The starting design was a 92-residue minibinder against a PD-(D/E)XK nuclease family protein from Rhodospirillales.

Target: MPDIARLDATGVAIAVDTVSSADHRTDPVARTVALPPNHDLRQRLGQYRWDFLRATFLPVAAEPLDVAERETPGLVEGLVAFVEQLERQLGLELPAPTQKAIAAWRRSVDGRRSAADAVR

Starting design: SRRAAIELFFNFAHRFVKRIAKNSPENLREADRLLEEFKRGNEEEQADLLVELAALGMPILLKLYDEYIEREERRAERDARTGRGPRRAARR

Predicted structure:
Amino acid sequence: MPDIARLDATGVAIAVDTVSSADHRTDPVARTVALPPNHDLRQRLGQYRWDFLRATFLPVAAEPLDVAERETPGLVEGLVAFVEQLERQLGLELPAPTQKAIAAWRRSVDGRRSAADAVR
Amino acid sequence: SRRAAIELFFNFAHRFVKRIAKNSPENLREADRLLEEFKRGNEEEQADLLVELAALGMPILLKLYDEYIEREERRAERDARTGRGPRRAARR
Repeated sequence: MPDIARLDATGVAIAVDTVSSADHRTDPVARTVALPPNHDLRQRLGQYRWDFLRATFLPVAAEPLDVAERETPGLVEGLVAFVEQLERQLGLELPAPTQKAIAAWRRSVDGRRSAADAVR
Repeated sequence: SRRAAIELFFNFAHRFVKRIAKNSPENLREADRLLEEFKRGNEEEQADLLVELAALGMPILLKLYDEYIEREERRAERDARTGRGPRRAARR
């Protein structure tokens, strides 16, 4: 039987529930996160917060103060996915300048991949 | 509920924006202004403020990404120059 974490309003894991496979879901509306097998979160309630960009729990006491430079590409992808989740799940629409910035970023990433593939 | 998700997302986004904007007093002040308005808002006001906060954070992160790519390109260029010639110490 798989487990979920329940989050408080700030994203801290405050409970672990065992659920059916159908309910094993990460769902912001329910404030739940699907947990992998062999997690140890039951012993660490109140000590970890969910990071929506990295899709992982980070310790509250030792939250990183900096964005590691080489993590930046993954964090942009995570923030774009987060924004898509806002639109899909909450019916929110980003301002046009922000949408344009995301589109420009996607074109730049695609251009670099195509150029890299052509050189190979 | 929808309001529960908005609150969860806003609290996450606010912490993240302050971290990436730590060297910009203007962006830090704006993020905190949005939080103060969020505390006083109804659900629809809270949703609008979440959108504003995401709109504040996106260009900051994209600028950090661009700076990272530029640094990586300069490092690669420097490494290519360093590796092209024989080292003078190796000739002794």

All structures and binding changes described here were computed predictions, not measurements.

The binder sat on two of its helices. Helix 1 placed Leu8, Phe9 and Phe12 against target Phe52, with the two phenylalanines also reaching target Phe82. Helix 3 laid Met58, Leu61, Leu62 and Tyr65 along a largely nonpolar stretch including target Val76, Leu79 and Trp105. Each candidate was made from the best design so far, the incumbent, and compared with it.

## Candidate 1

Phe12 to Gly with Phe16 to Pro sharply decreased predicted affinity. Phe12 had rested on target Asp51, Phe52, Leu53 and Phe82, and Phe16 on Leu53. No reliable pose emerged, probably because the pair removed two rings and put helix-destabilizing residues into helix 1.

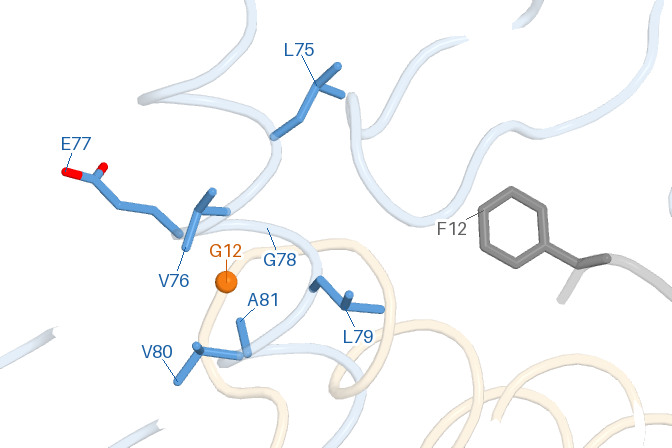
Phe12 to Gly, overlaid on the earlier pose near target Leu75, Val76 and Leu79, with the old side chain gray, the new orange and target residues blue. In every panel, a dashed line is a polar contact in that particular model; the text counts only contacts that most of the models share.

## Candidate 2

Leu8 to Phe with Phe9 to Leu was predicted to impair binding. Phe8 traded target Leu7 for Ala9 and Gly11, while Leu9 kept only target Phe82 and Leu86, giving up Pro28, Phe52, Gln85 and Leu90. Binder Ser1 and Ala4 also lost their hydrogen bonds. Moving the ring one position apparently left its original site underfilled.

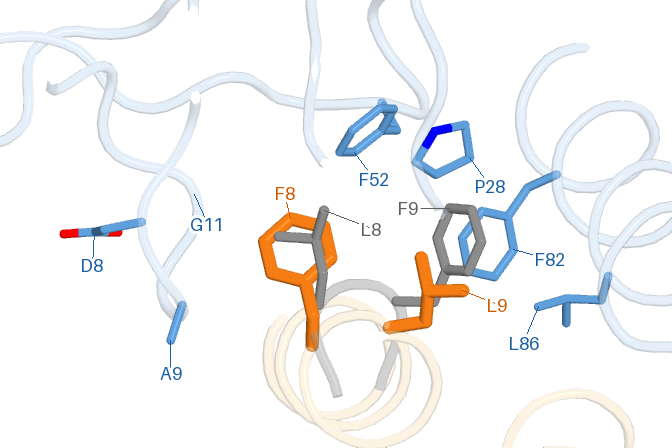
Leu8 to Phe and Phe9 to Leu, with target Ala9, Pro28, Phe52, Phe82 and Leu86.

## Candidate 3

With Leu50 to Gly and Gly57 to Pro, predicted affinity fell steeply. Leu50 had leaned on target Leu86, while Gly57 only grazed target Leu79. The complex could not be modelled with confidence; lost packing or a proline kink in helix 3 could be responsible.

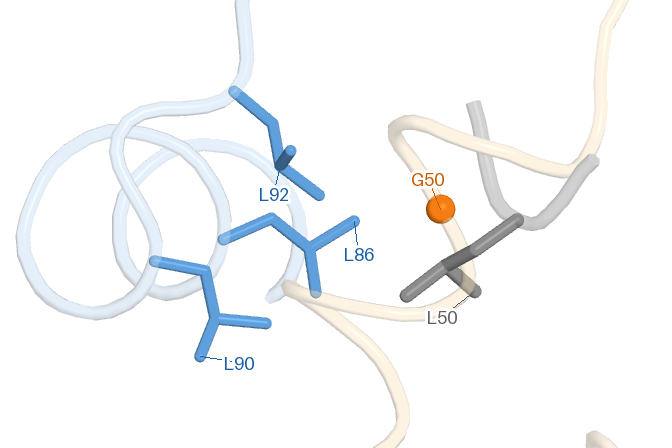
Leu50 to Gly, overlaid on the earlier pose beside target Leu86, Leu90 and Leu92.

## Candidate 4

Ala4 to Val and Tyr65 to Val together caused a large decrease in predicted affinity. Ala4 had touched target Arg31. Tyr65 had spanned target Thr72, Pro73, Val76 and Trp105 and hydrogen-bonded to Arg112. No dependable pose remained, but valine is too short for that span and has no hydroxyl.

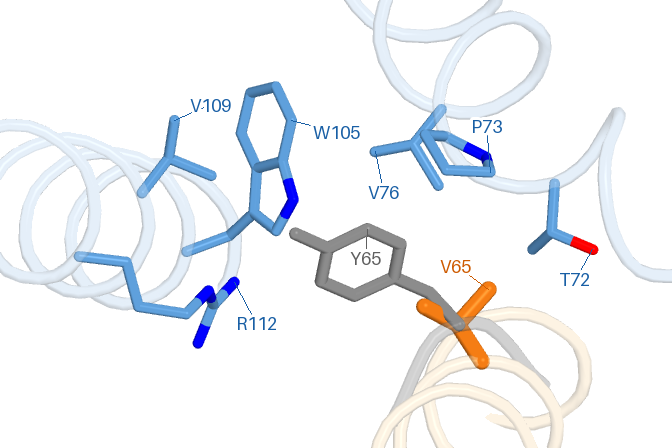
Tyr65 to Val, overlaid on the earlier pose near target Pro73, Val76, Trp105 and Arg112.

## Candidate 5

Ala4 to Tyr with Arg15 to Lys was predicted to impair binding severely. Arg15 had lain against target Arg49 and hydrogen-bonded to the backbone of Thr10. Lysine may not reproduce that bond, or a ring at position 4 may crowd target Arg31. With the placement uncertain, neither explanation could be checked.

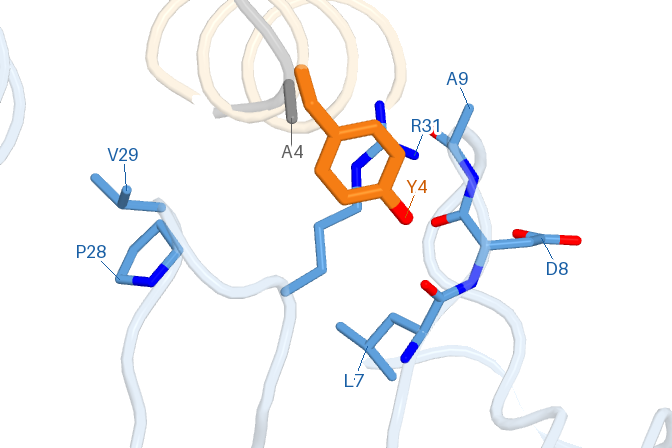
Ala4 to Tyr, overlaid on the earlier pose near target Pro28, Val29 and Arg31.

## Candidate 6

Predicted affinity dropped sharply with Leu50 to His and Tyr65 to Phe. The first substitution made the partner of target Leu86 polar, and the second removed the hydroxyl available to target Arg112. Either could explain why no credible pose was found.

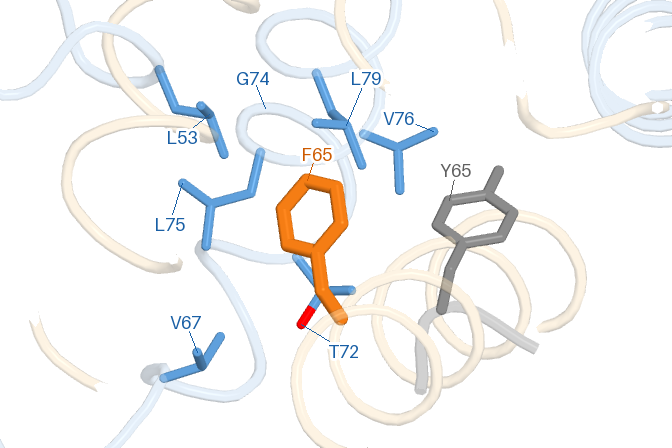
Tyr65 to Phe, overlaid on the earlier pose near target Thr72, Leu75 and Val76.

## Candidate 7

Leu61 to Gln with Tyr68 to Asp decreased predicted affinity. Gln61 kept target Val76 and Leu79 but lost Leu75. Asp68 touched only target Thr72, whereas the tyrosine had covered Glu69, Arg70 and Pro73. Polar groups probably suited the nonpolar patch and nearby target acid poorly.

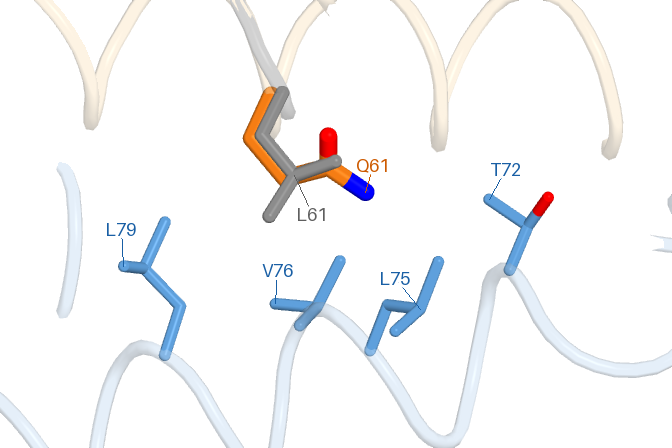
Leu61 to Gln, with target Leu75, Val76 and Leu79.

## Candidate 8

Phe16 to Leu with Leu64 to Phe left predicted affinity about the same. Leu16 exchanged target Leu53 for Pro64 and Leu65, suggesting that a smaller hydrophobic group could find substitute partners. Binder position 64 went from brushing target Thr72 to having no lasting contact. The starting design remained the incumbent.

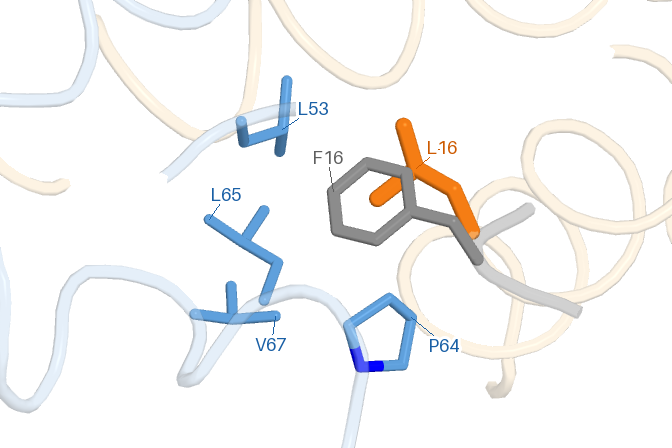
Phe16 to Leu, with target Leu53, Pro64 and Leu65.

## Candidate 9

Arg19 to Val with Leu61 to Val was predicted to impair binding greatly. Val19 lost the arginine's hydrogen bond to the target Pro64 backbone and its packing on target Leu65. Val61 no longer reached target Leu75, and the binder shifted. Both valines were probably too short to hold the original arrangement.

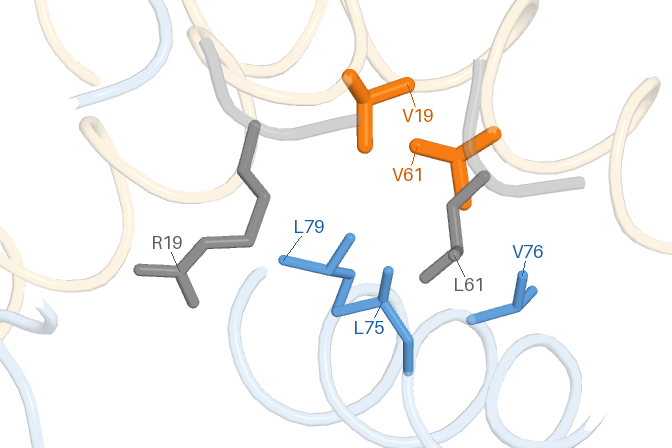
Arg19 to Val and Leu61 to Val near target Leu75, Val76 and Leu79, with the old binder overlaid on the new pose.

## Candidate 10

Predicted affinity decreased with Ala4 to Val and Ala47 to Leu. Leu47 added target Leu90 to its Leu92 contact, but Val4 lost the backbone hydrogen bond to target Arg31. The Ser1 bond to target Val29 and the Glu7 salt bridge to target Arg31 also disappeared, perhaps outweighing the extra packing.

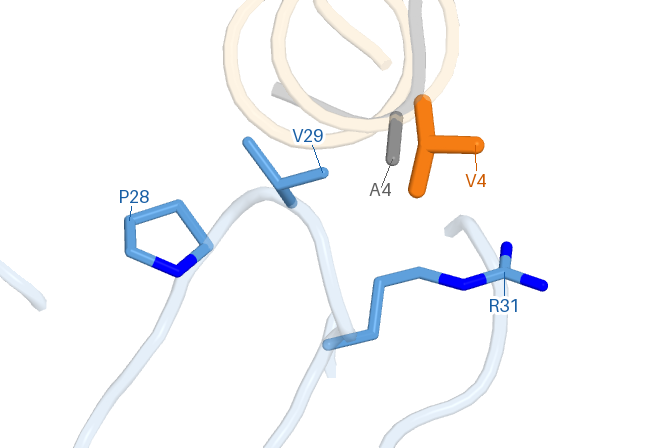
Ala4 to Val, with target Pro28, Val29 and Arg31.

## Candidate 11

Ala55 to Ser increased predicted affinity. Alanine had rested on target Pro95, whereas serine hydrogen-bonded to target Thr98, so a small hydroxyl seemed to suit this polar spot among hydrophobic residues. Binder Arg15 also gained a salt bridge to target Glu63, and Ile69 met target Arg112. This candidate became the incumbent.

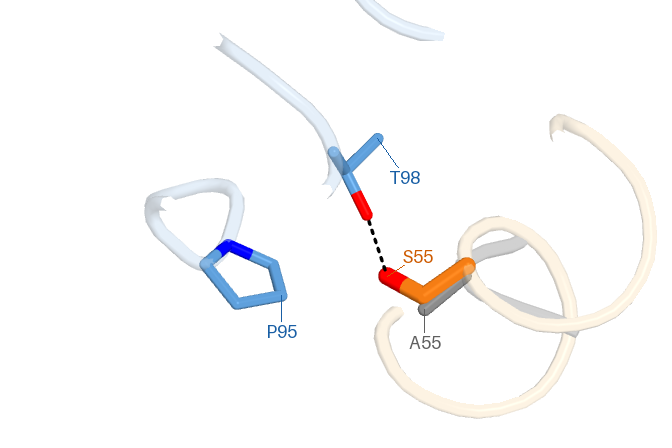
Ala55 to Ser, with target Pro95 and Thr98.

## Candidate 12

Phe12 to Tyr with Ala13 to Leu was predicted to improve binding. Tyr12 kept the ring's packing and added hydrogen bonds to target Asp51 and the Leu53 backbone. Leu13 offered target Phe82 a larger nonpolar surface than alanine had. Either could have helped, and both were carried forward.

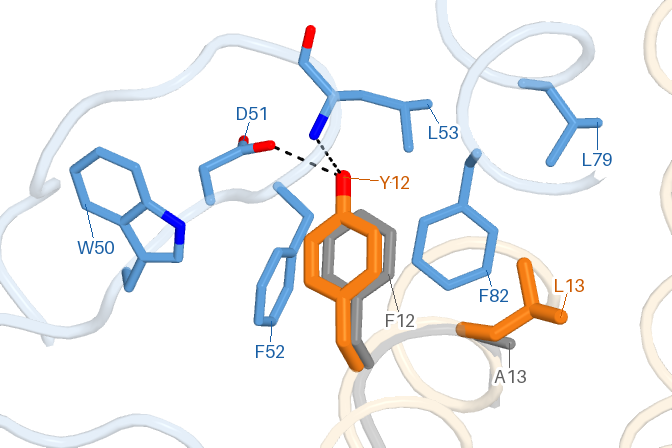
Phe12 to Tyr and Ala13 to Leu, with target Asp51, Phe52, Leu53 and Phe82.

## Candidate 13

Glu37 to Gln made no appreciable difference to predicted affinity. Neither side chain at this helix 2 position held a target contact, which probably explains why removing the charge mattered little. The incumbent stayed.

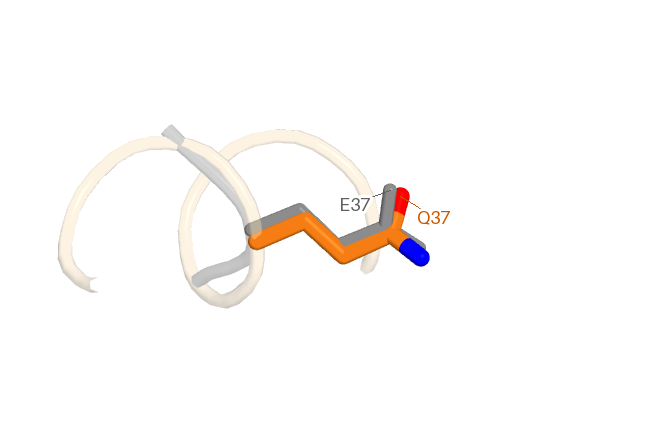
Glu37 to Gln, with no target residue close enough to draw.

## Candidate 14

With Ser1 to Arg and Leu64 to Lys, predicted affinity held roughly level. Arg1 lost the backbone hydrogen bond to target Val29, suggesting that this bond alone was dispensable. Lys64, like leucine, only skimmed target Thr72. Neither substitution was kept.

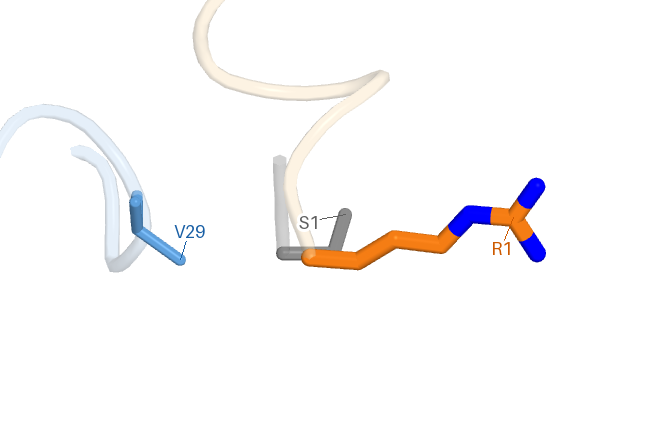
Ser1 to Arg, beside target Val29.

## Candidate 15

Leu35 to Phe with Pro59 to Lys raised predicted affinity. Neither position consistently touched the target before or after, so direct contacts did not explain the gain. Removing a proline may have steadied helix 3, or Phe35 may have altered internal packing. Elsewhere, binder Leu8 gained target Pro28, and Phe16 gained target Leu79. Both substitutions entered the incumbent.

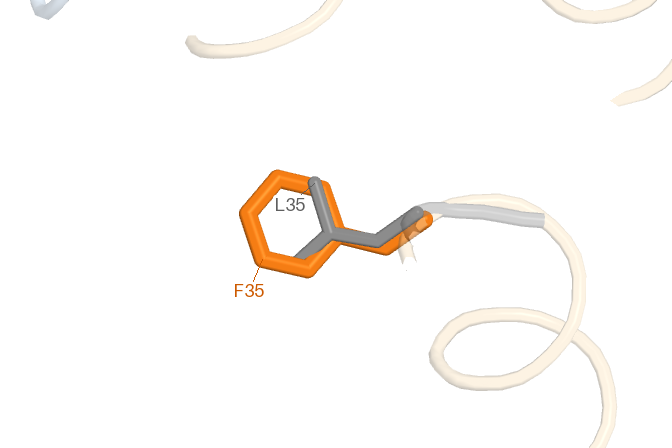
Leu35 to Phe, with no target residue near enough to show.

## Candidate 16

Tyr12 to Phe with Ile69 to Glu left predicted affinity essentially unchanged. Phe12 kept its packing but lost both hydrogen bonds, while the binder's new Glu69 formed a salt bridge with target Arg112 in place of isoleucine's packing. The effects may have cancelled, or the hydroxyl may have contributed little. The incumbent was retained.

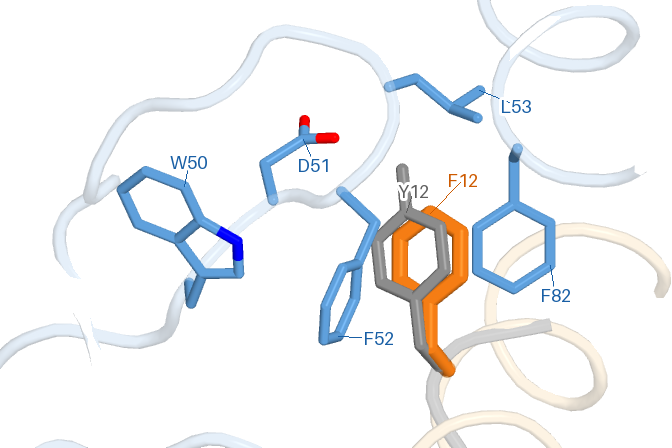
Tyr12 to Phe, with target Asp51, Phe52, Leu53 and Phe82.

## Candidate 17

Asn11 to Gln with Ile20 to Tyr brought a large decrease in predicted affinity. Gln11 lost asparagine's hydrogen bond to the target Ala9 backbone. Tyr20 pressed on target Leu75, whereas isoleucine had just brushed Val67. The binder moved and lost its bonds from Ser1 and Ala4, possibly displaced by the bulkier side chains.

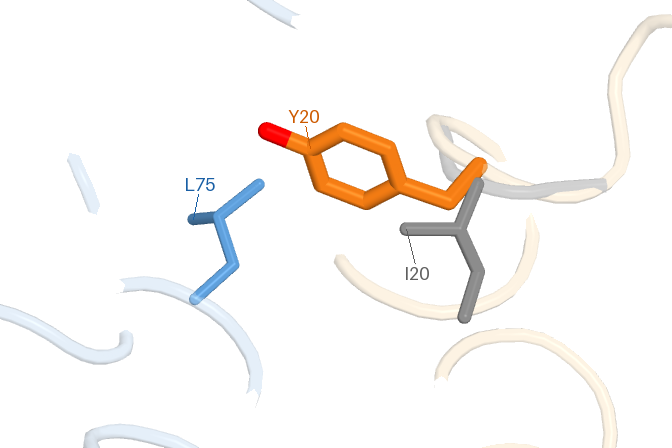
Ile20 to Tyr beside target Leu75, with the old binder overlaid on the new pose.

## Candidate 18

Ala4 to Glu with Met58 to Ile had little effect on predicted affinity. Glu4 preserved the backbone hydrogen bond and packing with target Arg31, so size alone was unlikely to be the limit there. Ile58 matched methionine's contacts with target Leu79, Val80, Thr98 and Ile102. The incumbent stood.

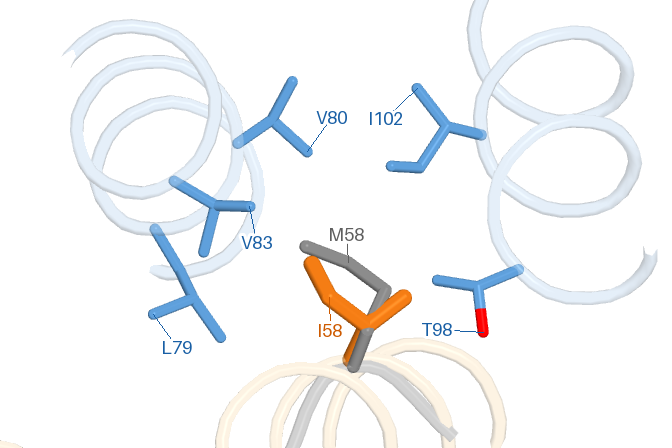
Met58 to Ile, with target Leu79, Val80, Thr98 and Ile102.

## What the predictions favor

Candidate 15 was the best overall, carrying Phe12 to Tyr, Ala13 to Leu, Leu35 to Phe, Ala55 to Ser and Pro59 to Lys. Its interface was modelled with confidence, and its predicted affinity was far above the start's.

Final design: SRRAAIELFFNYLHRFVKRIAKNSPENLREADRLFEEFKRGNEEEQADLLVELASLGMKILLKLYDEYIEREERRAERDARTGRGPRRAARR

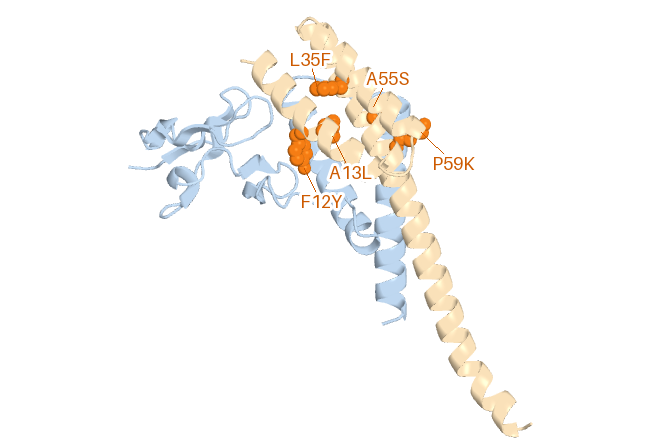
The final complex, with the target pale blue, the binder pale orange and side chains that differ from the start as orange spheres.

On helix 1, the predictions favored rings at binder positions 9 and 12 against target Phe52 and Phe82, flanked by hydrophobic residues at 8, 13 and 16. Asn11 and Arg15 bonded to the target backbone, and Glu7 paired with target Arg31.

On helix 3, they favored leucines at 50 and 61, methionine or isoleucine at 58, and tyrosines at 65 and 68. Serine at 55, facing target Thr98, was the only gain isolated to one substitution; the other preferences rested on contacts and paired changes. Binder positions 1, 37 and 64 appeared tolerant.

The predictions argued against introducing glycine or proline into the contact helices, shortening Arg19 or Leu61, putting polar groups at 50 or 61, and adding bulk that dislodges helix 1 from target Arg31.